Antibody variants against a DUF6966 domain-containing protein

The target, a DUF6966 domain-containing protein from Gammaproteobacteria: MYENIRVQLTEMISLLEDEKSDWWVKHFKRALSAFDSNEFLNCANIIMAGSGGIGSLNDLVLGQSTNAKGEFCWKANADELNQKYKHLLGELYAFSKSVQKGS

The starting antibody Fv, with each chain numbered sequentially: VH: QVQLVQSGAEVKKPGSSVKVSCKASGGTLNDHDVHWVRQAPGQGLEYLGYINIFFDVENYNEKFKGRVTITADKSTSTAYMELSSLRSEDTAVYYCARDGPRGRGSGAYYWGQGTMVTVSS VL: DVVMTQSPLSLPVTLGQPASISCRSSQSLVFDDGMVTLYWFQQRPGQSPRRLIYKGSKRDSGVPDRFSGSGSGTDFTLKISRVEAEDVGVYYCMQSLENPFTFGQGTKLEIK

Folding the sequences together gives this model.
Amino acid sequence: MYENIRVQLTEMISLLEDEKSDWWVKHFKRALSAFDSNEFLNCANIIMAGSGGIGSLNDLVLGQSTNAKGEFCWKANADELNQKYKHLLGELYAFSKSVQKGS
Amino acid sequence: QVQLVQSGAEVKKPGSSVKVSCKASGGTLNDHDVHWVRQAPGQGLEYLGYINIFFDVENYNEKFKGRVTITADKSTSTAYMELSSLRSEDTAVYYCARDGPRGRGSGAYYWGQGTMVTVSS
Amino acid sequence: DVVMTQSPLSLPVTLGQPASISCRSSQSLVFDDGMVTLYWFQQRPGQSPRRLIYKGSKRDSGVPDRFSGSGSGTDFTLKISRVEAEDVGVYYCMQSLENPFTFGQGTKLEIK
Repeated sequence: MYENIRVQLTEMISLLEDEKSDWWVKHFKRALSAFDSNEFLNCANIIMAGSGGIGSLNDLVLGQSTNAKGEFCWKANADELNQKYKHLLGELYAFSKSVQKGS
Repeated sequence: QVQLVQSGAEVKKPGSSVKVSCKASGGTLNDHDVHWVRQAPGQGLEYLGYINIFFDVENYNEKFKGRVTITADKSTSTAYMELSSLRSEDTAVYYCARDGPRGRGSGAYYWGQGTMVTVSS
Repeated sequence: DVVMTQSPLSLPVTLGQPASISCRSSQSLVFDDGMVTLYWFQQRPGQSPRRLIYKGSKRDSGVPDRFSGSGSGTDFTLKISRVEAEDVGVYYCMQSLENPFTFGQGTKLEIK
């Protein structure tokens, strides 16, 4: 019934691990743990708790880096990373809202 | 230059509802968090909730017990806040605010001019 | 809810002198990765709020460098190195760690 959601959770975790977003990795690992325990409302609540404002999932920007001089720069694939991130987040939000409404 | 323009002042009776609009010019609301904050006369700022139009997600301050509804219209780049079952203590200026430039943390950077809502019998 | 407590609530300052405003939270606003979920706002008389500081210490574009934010954990400070007449207004801290976002009570800065 929710088989795609588990795949999307694991893809999100992998993406955030590659991007060194350790706080959000822990966040989504808690959501995955709830999912694997069939606690779908808890999973949805965890996902939705990350939404809104500064320091939220909606504000997270991937693909940040530094050059050899220590100056800020964007990774070459930053646009692709952020498109994938927004897609995964949108799907996880849609799942979460559906679960919250059905409860 | 992003500007947020809100609907005009309203005088309402207790028990009625009010819907305040917030429209962006020189930019869009559609990819951003839009926050709603109110301020009673002589008082501090109070957070009501937000909507993210792209993700179609919203969150509300539970203090209002479901009296607040935040919505948006992508086609007009307009957000709305509706407060129902109005009470005299809901008399306040209502602000909308949008997040700022990407990468600067996105809370409440562009502010509307405010909408005075007066609840009076 | 995260409780935000400002002090002082009223701050009369002589023109040209420094001012300091404290904001304390009921729980840490700092993530494990160092992200700080604290803002400072200024509201001049009769105006909408204006964001001054994001992420605890970073000035927004157009904010004079006499404004600085500092702090960590649960204790944060907004400083004005030399108060000017246009700095009159109410200053608010806000947390975005968890919903609902909450503001401090405000600090009214006045020229004495």

All structures and shifts in binding described here come from computation, not experiment.

1. What does light-chain F31G/D32Y do to the starting design? Computed binding goes up, and this variant becomes the incumbent. Light-chain position 32 trades a salt bridge with target K26 for packing against target W23, W24, G55 and S56, plus a hydrogen bond to the A49 backbone. The tyrosine's broad contact plausibly outweighs the loss of light-chain F31 from target W23.

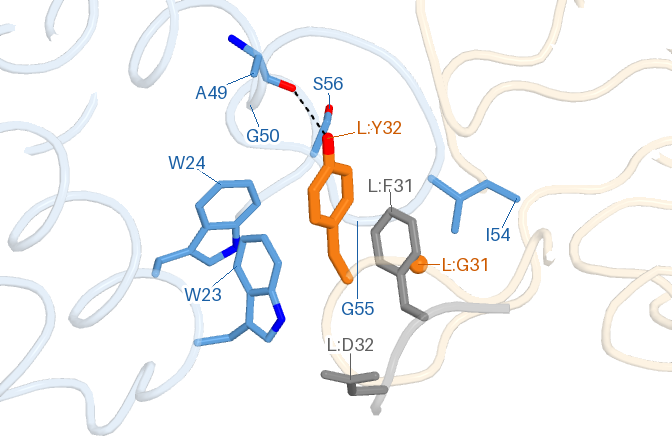
Light-chain F31G/D32Y near target W23, W24 and G55, with the old binder laid onto the new pose, old side chains gray, new ones orange and target residues blue. These views use one predicted model apiece and draw its polar contacts as dashes; the description keeps to bonds found in a majority of the models.

2. How does light-chain Y39I/F101N fare? It is a poorer predicted binder, so the incumbent stays. Isoleucine still meets target I54, but asparagine loses the phenylalanine's contact with target G52 and G53. Glycines leave the backbone exposed, and a flat ring probably covers it better than a small amide.

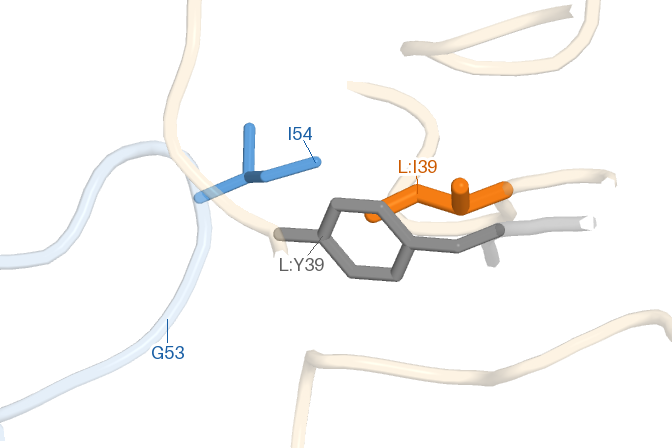
Light-chain Y39I beside target G53 and I54.

3. What follows from light-chain Y32D/M35Q? Computed binding goes down, and both mutations are dropped. Of the tyrosine's partners, aspartate keeps only target W23, while glutamine gives up the methionine's packing against target I54 and G55. These polar replacements seem ill suited to a largely nonpolar surface.

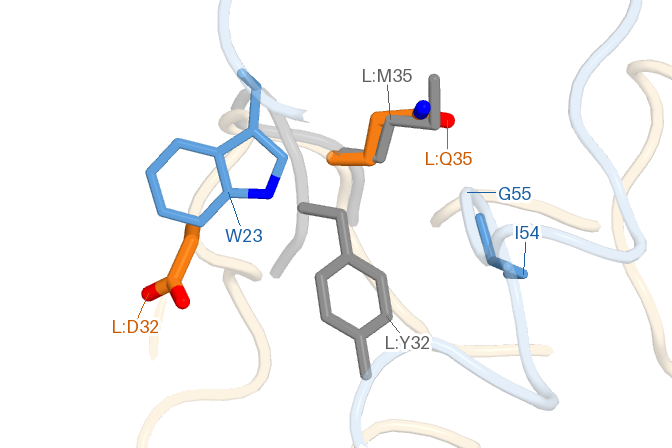
Light-chain Y32D/M35Q near target W23, I54 and G55, with the old binder laid onto the new pose.

4. What happens with heavy-chain E58Q and light-chain S96Y? The variant is a poorer predicted binder and is set aside. Neutral glutamine loses the salt bridge to target K97. Tyrosine rests against target I54, which serine only grazed, but heavy-chain hydrogen bonds to target G53, N58 and D59 disappear. Lost charge, added bulk or both could be responsible.

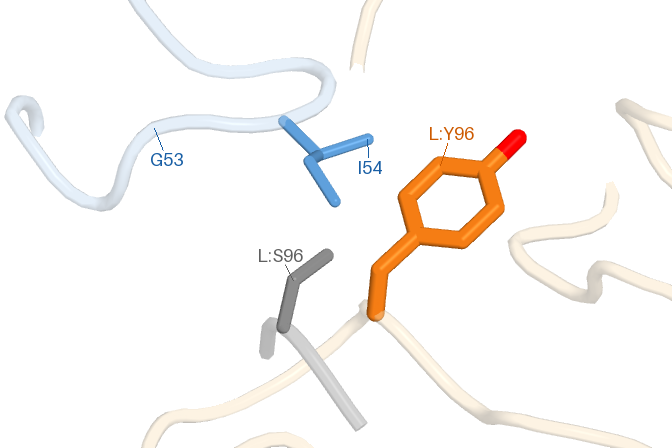
Light-chain S96Y beside target G53 and I54.

5. How does heavy-chain Y109A with light-chain D33G compare? Computed binding is about the same, and the incumbent remains. Heavy-chain position 109 has no lasting target contact with either residue, and light-chain D33 only brushed target W23, so trimming them probably removes little of value.

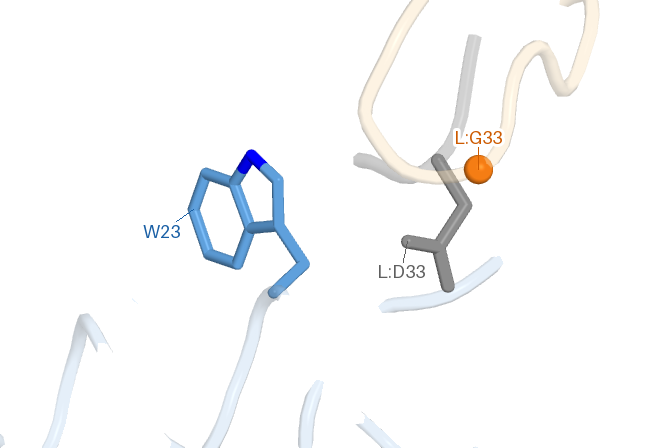
Light-chain D33G near target W23.

6. What comes of heavy-chain D56Y with light-chain Y32V? Computed binding falls, and neither is kept. The heavy-chain mutation removes both a salt bridge and a backbone hydrogen bond to target K97. Light-chain V32 still touches target W23 and W24 but no longer reaches A49, G55 or S56. Either loss could explain the decline.

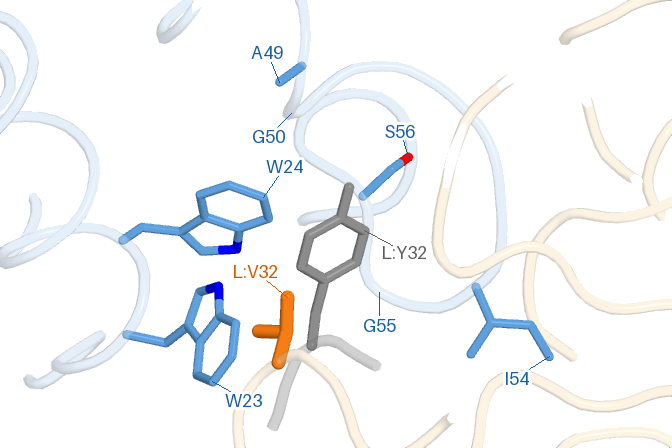
Light-chain Y32V among target W23, W24, A49, G55 and S56.

7. Where does heavy-chain V57I with light-chain M35I stand? It is a better predicted binder and becomes the incumbent. Heavy-chain I57, one carbon larger than valine, keeps target M48 and Y93 and also reaches K97. Light-chain I35 holds target I54 but lets go of G55, and light-chain Y39 gains a hydrogen bond to the target's I54 backbone. A closer nonpolar fit is a plausible reason, though neither mutation is tested alone.

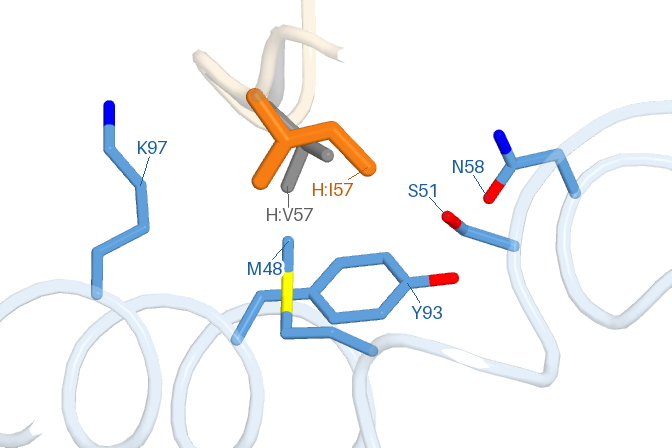
Heavy-chain V57I near target M48, Y93 and K97.

8. What is the effect of heavy-chain F55D with light-chain S96E? Computed binding goes down sharply, and the incumbent stays. The variant cannot be placed reliably on the target, so its contacts are unknown. Heavy-chain F55 lay against target N58, L89, G90 and Y93, where burying a charge would probably be costly. Glutamate may also disrupt the serine's hydrogen bond to the target's I54 backbone.

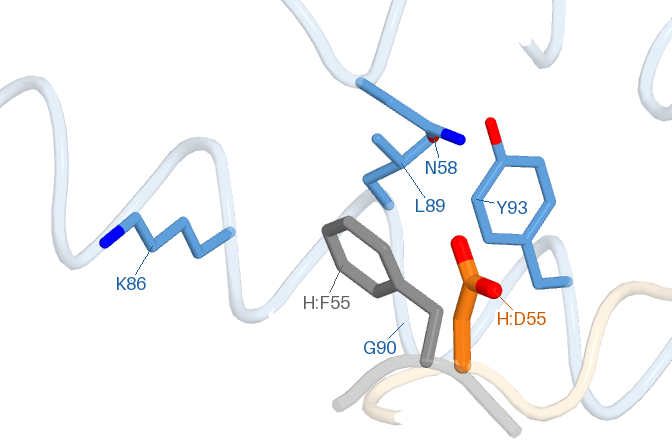
Heavy-chain F55D near target N58, L89, G90 and Y93, with the variant laid onto the earlier design's pose.

9. What do heavy-chain S106H and light-chain G31L do together? Predicted binding holds roughly level, and neither is carried forward. Histidine stays against target G53 and D59, adds N58, and hydrogen-bonds to the backbone of N58 in place of G53. Leucine adds packing against target W23 and G55. The contacts do not explain why this brings no gain.

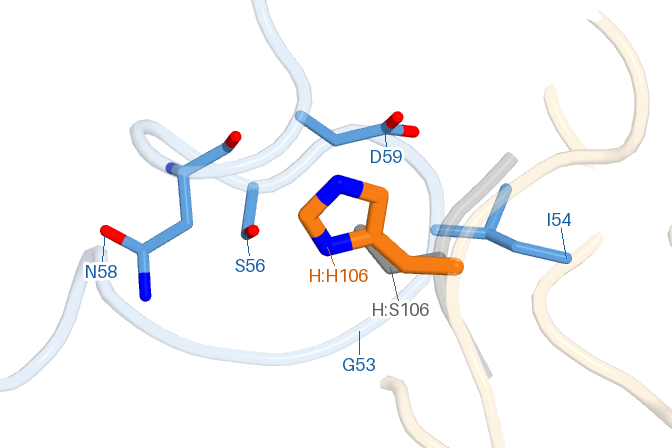
Heavy-chain S106H beside target G53, N58 and D59.

10. How does light-chain T37L/Y39V turn out? This is a poorer predicted binder, so it is discarded. Leucine meets target I54 as threonine did, but valine hardly reaches that residue and lacks the tyrosine hydroxyl that bonded to its backbone. The shortened side chain is the likelier cause.

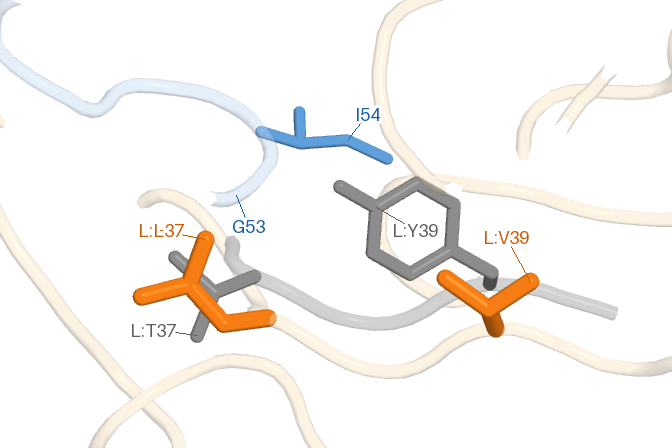
Light-chain T37L/Y39V beside target G53 and I54.

11. What about heavy-chain D56Q with light-chain F101Y? Computed binding goes down, leaving the incumbent in place. Glutamine keeps the backbone hydrogen bond to target K97 but cannot form the salt bridge. Tyrosine exchanges packing against target G52 and G53 for a hydrogen bond to the G53 backbone, and heavy-chain Y50 loses its bonds to target S51. The new contacts apparently do not repay these losses.

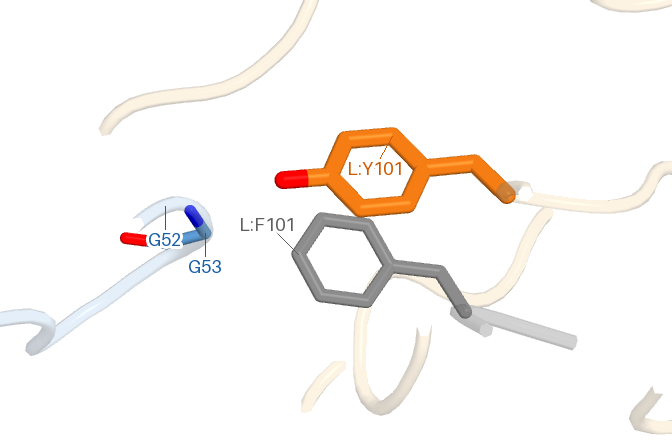
Light-chain F101Y beside target G52 and G53.

12. What results from heavy-chain F55Q with light-chain D33I? The variant is a far poorer predicted binder and is not kept. No dependable bound structure emerges. The mutations remove the ring that covered target L89, G90 and Y93, and an aspartate that in this incumbent hydrogen-bonds to target S21 and the W23 backbone. Both polar replacements of heavy-chain F55 accompany steep drops, which suggests the ring matters, although each comes with another mutation.

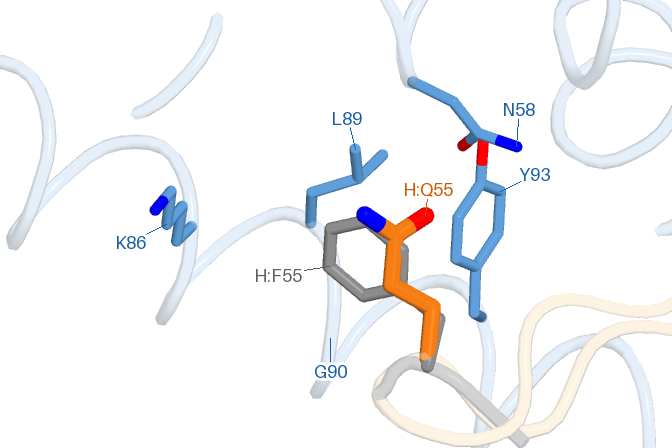
Heavy-chain F55Q near target N58, L89, G90 and Y93, with the variant laid onto the earlier design's pose.

13. How does heavy-chain D33N/N52Q perform? Computed binding declines, and the incumbent stands. Heavy-chain D33 hydrogen-bonded to target N58 and lay against it, whereas asparagine only skims target G52 and N58. Heavy-chain position 52 is marginal before and after. The carboxylate may be the better hydrogen-bond acceptor here, though the heavy chain also loses bonds to target S51 and a salt bridge to K97.

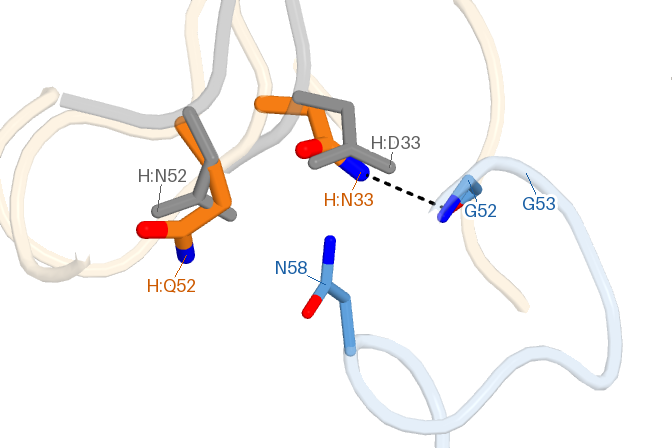
Heavy-chain D33N/N52Q near target G52, G53 and N58.

14. What happens when heavy-chain G105K joins light-chain F101T? The result is a poorer predicted binder, and both are dropped. Lysine loses the glycine's backbone hydrogen bond to target D59 and forms no lasting salt bridge in return. Threonine loses contact with target G52 and G53, again suggesting that this stretch prefers phenylalanine.

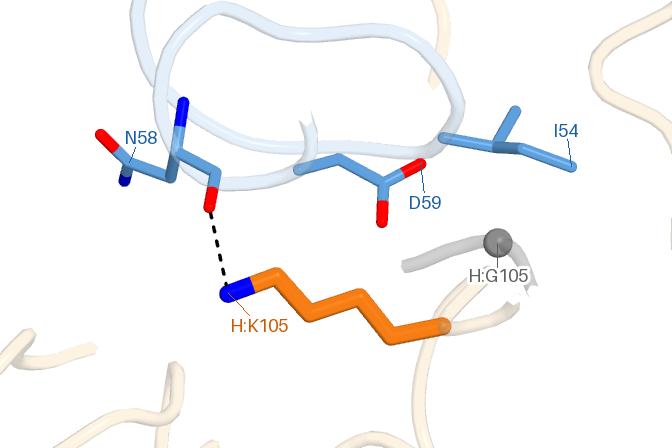
Heavy-chain G105K near target I54, N58 and D59.

15. How does heavy-chain R102D with light-chain Y32T fare? Computed binding goes down steeply, so the incumbent is retained. Arginine lay against target V61 and donated hydrogen bonds to the N58 and L60 backbones. Aspartate does neither, although it removes a positive charge from near target K86. Threonine keeps only target W23 from the tyrosine's patch. Weakening two separate regions at once may account for the size of the fall.

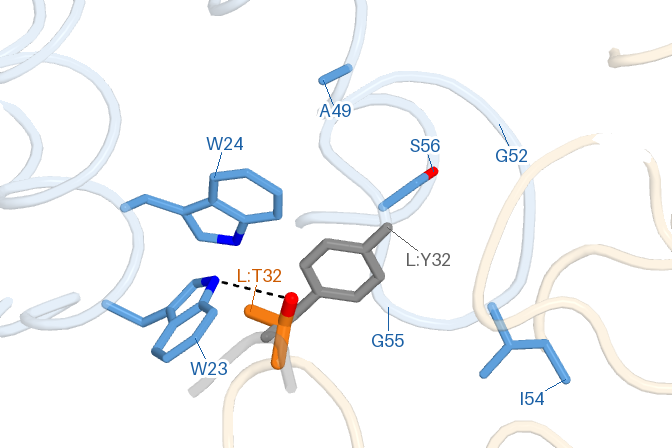
Light-chain Y32T among target W23, W24, G55 and S56.

16. What does light-chain G31F/S96D do? It gives a better predicted binder, which becomes the incumbent. Phenylalanine, the starting residue at that position, now joins light-chain Y32 against target W23 and W24, and the tyrosine gains hydrogen bonds to target W24 and the G55 backbone. Aspartate keeps the serine's bond to the target's I54 backbone and adds packing against G53 and I54. Together these gains seem to outweigh light-chain Y39 losing its hold on target I54.

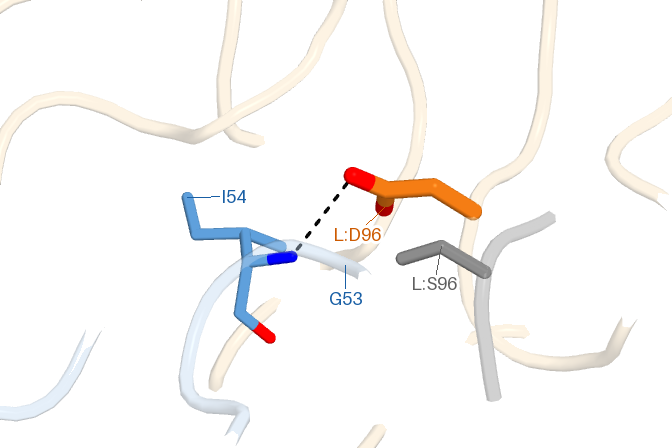
Light-chain S96D beside target G53 and I54.

Variant 16 is the best overall and a far better predicted binder than the start, from which it differs by heavy-chain V57I and light-chain D32Y/M35I/S96D.

Its sequence: VH: QVQLVQSGAEVKKPGSSVKVSCKASGGTLNDHDVHWVRQAPGQGLEYLGYINIFFDIENYNEKFKGRVTITADKSTSTAYMELSSLRSEDTAVYYCARDGPRGRGSGAYYWGQGTMVTVSS VL: DVVMTQSPLSLPVTLGQPASISCRSSQSLVFYDGIVTLYWFQQRPGQSPRRLIYKGSKRDSGVPDRFSGSGSGTDFTLKISRVEAEDVGVYYCMQDLENPFTFGQGTKLEIK

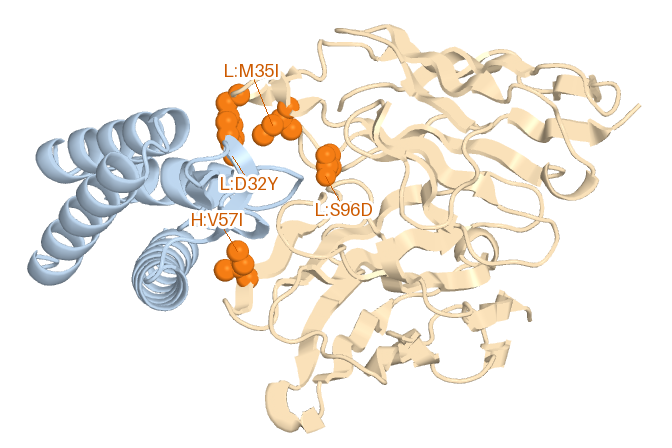
The whole final complex, with the target pale blue, the binder pale orange and side chains that differ from the start as orange spheres.

On the heavy chain, the predictions favor nonpolar side chains against the target's helices: aromatic F55 on target L89, G90 and Y93, and branched I57 on target M48 and Y93. Around them, they favor acidic heavy-chain D56 and E58 for target K97, heavy-chain D33 and Y50 as hydrogen-bond partners for target N58 and S51, and the long heavy-chain R102 beside target V61.

On the light chain, they favor the rings of F31 and Y32 against target W23 and W24, and F101 over target G52 and G53. Target I54 is best served by nonpolar light-chain I35 and compact light-chain D96, with light-chain Y39 retained.

Because the mutations come in pairs, each single-position preference is an inference. On that footing, the predictions argue against polar replacements for heavy-chain F55, neutralizing heavy-chain D33, D56 or E58, reversing the charge of heavy-chain R102, shrinking light-chain Y32 or Y39, and replacing light-chain F101, even with tyrosine.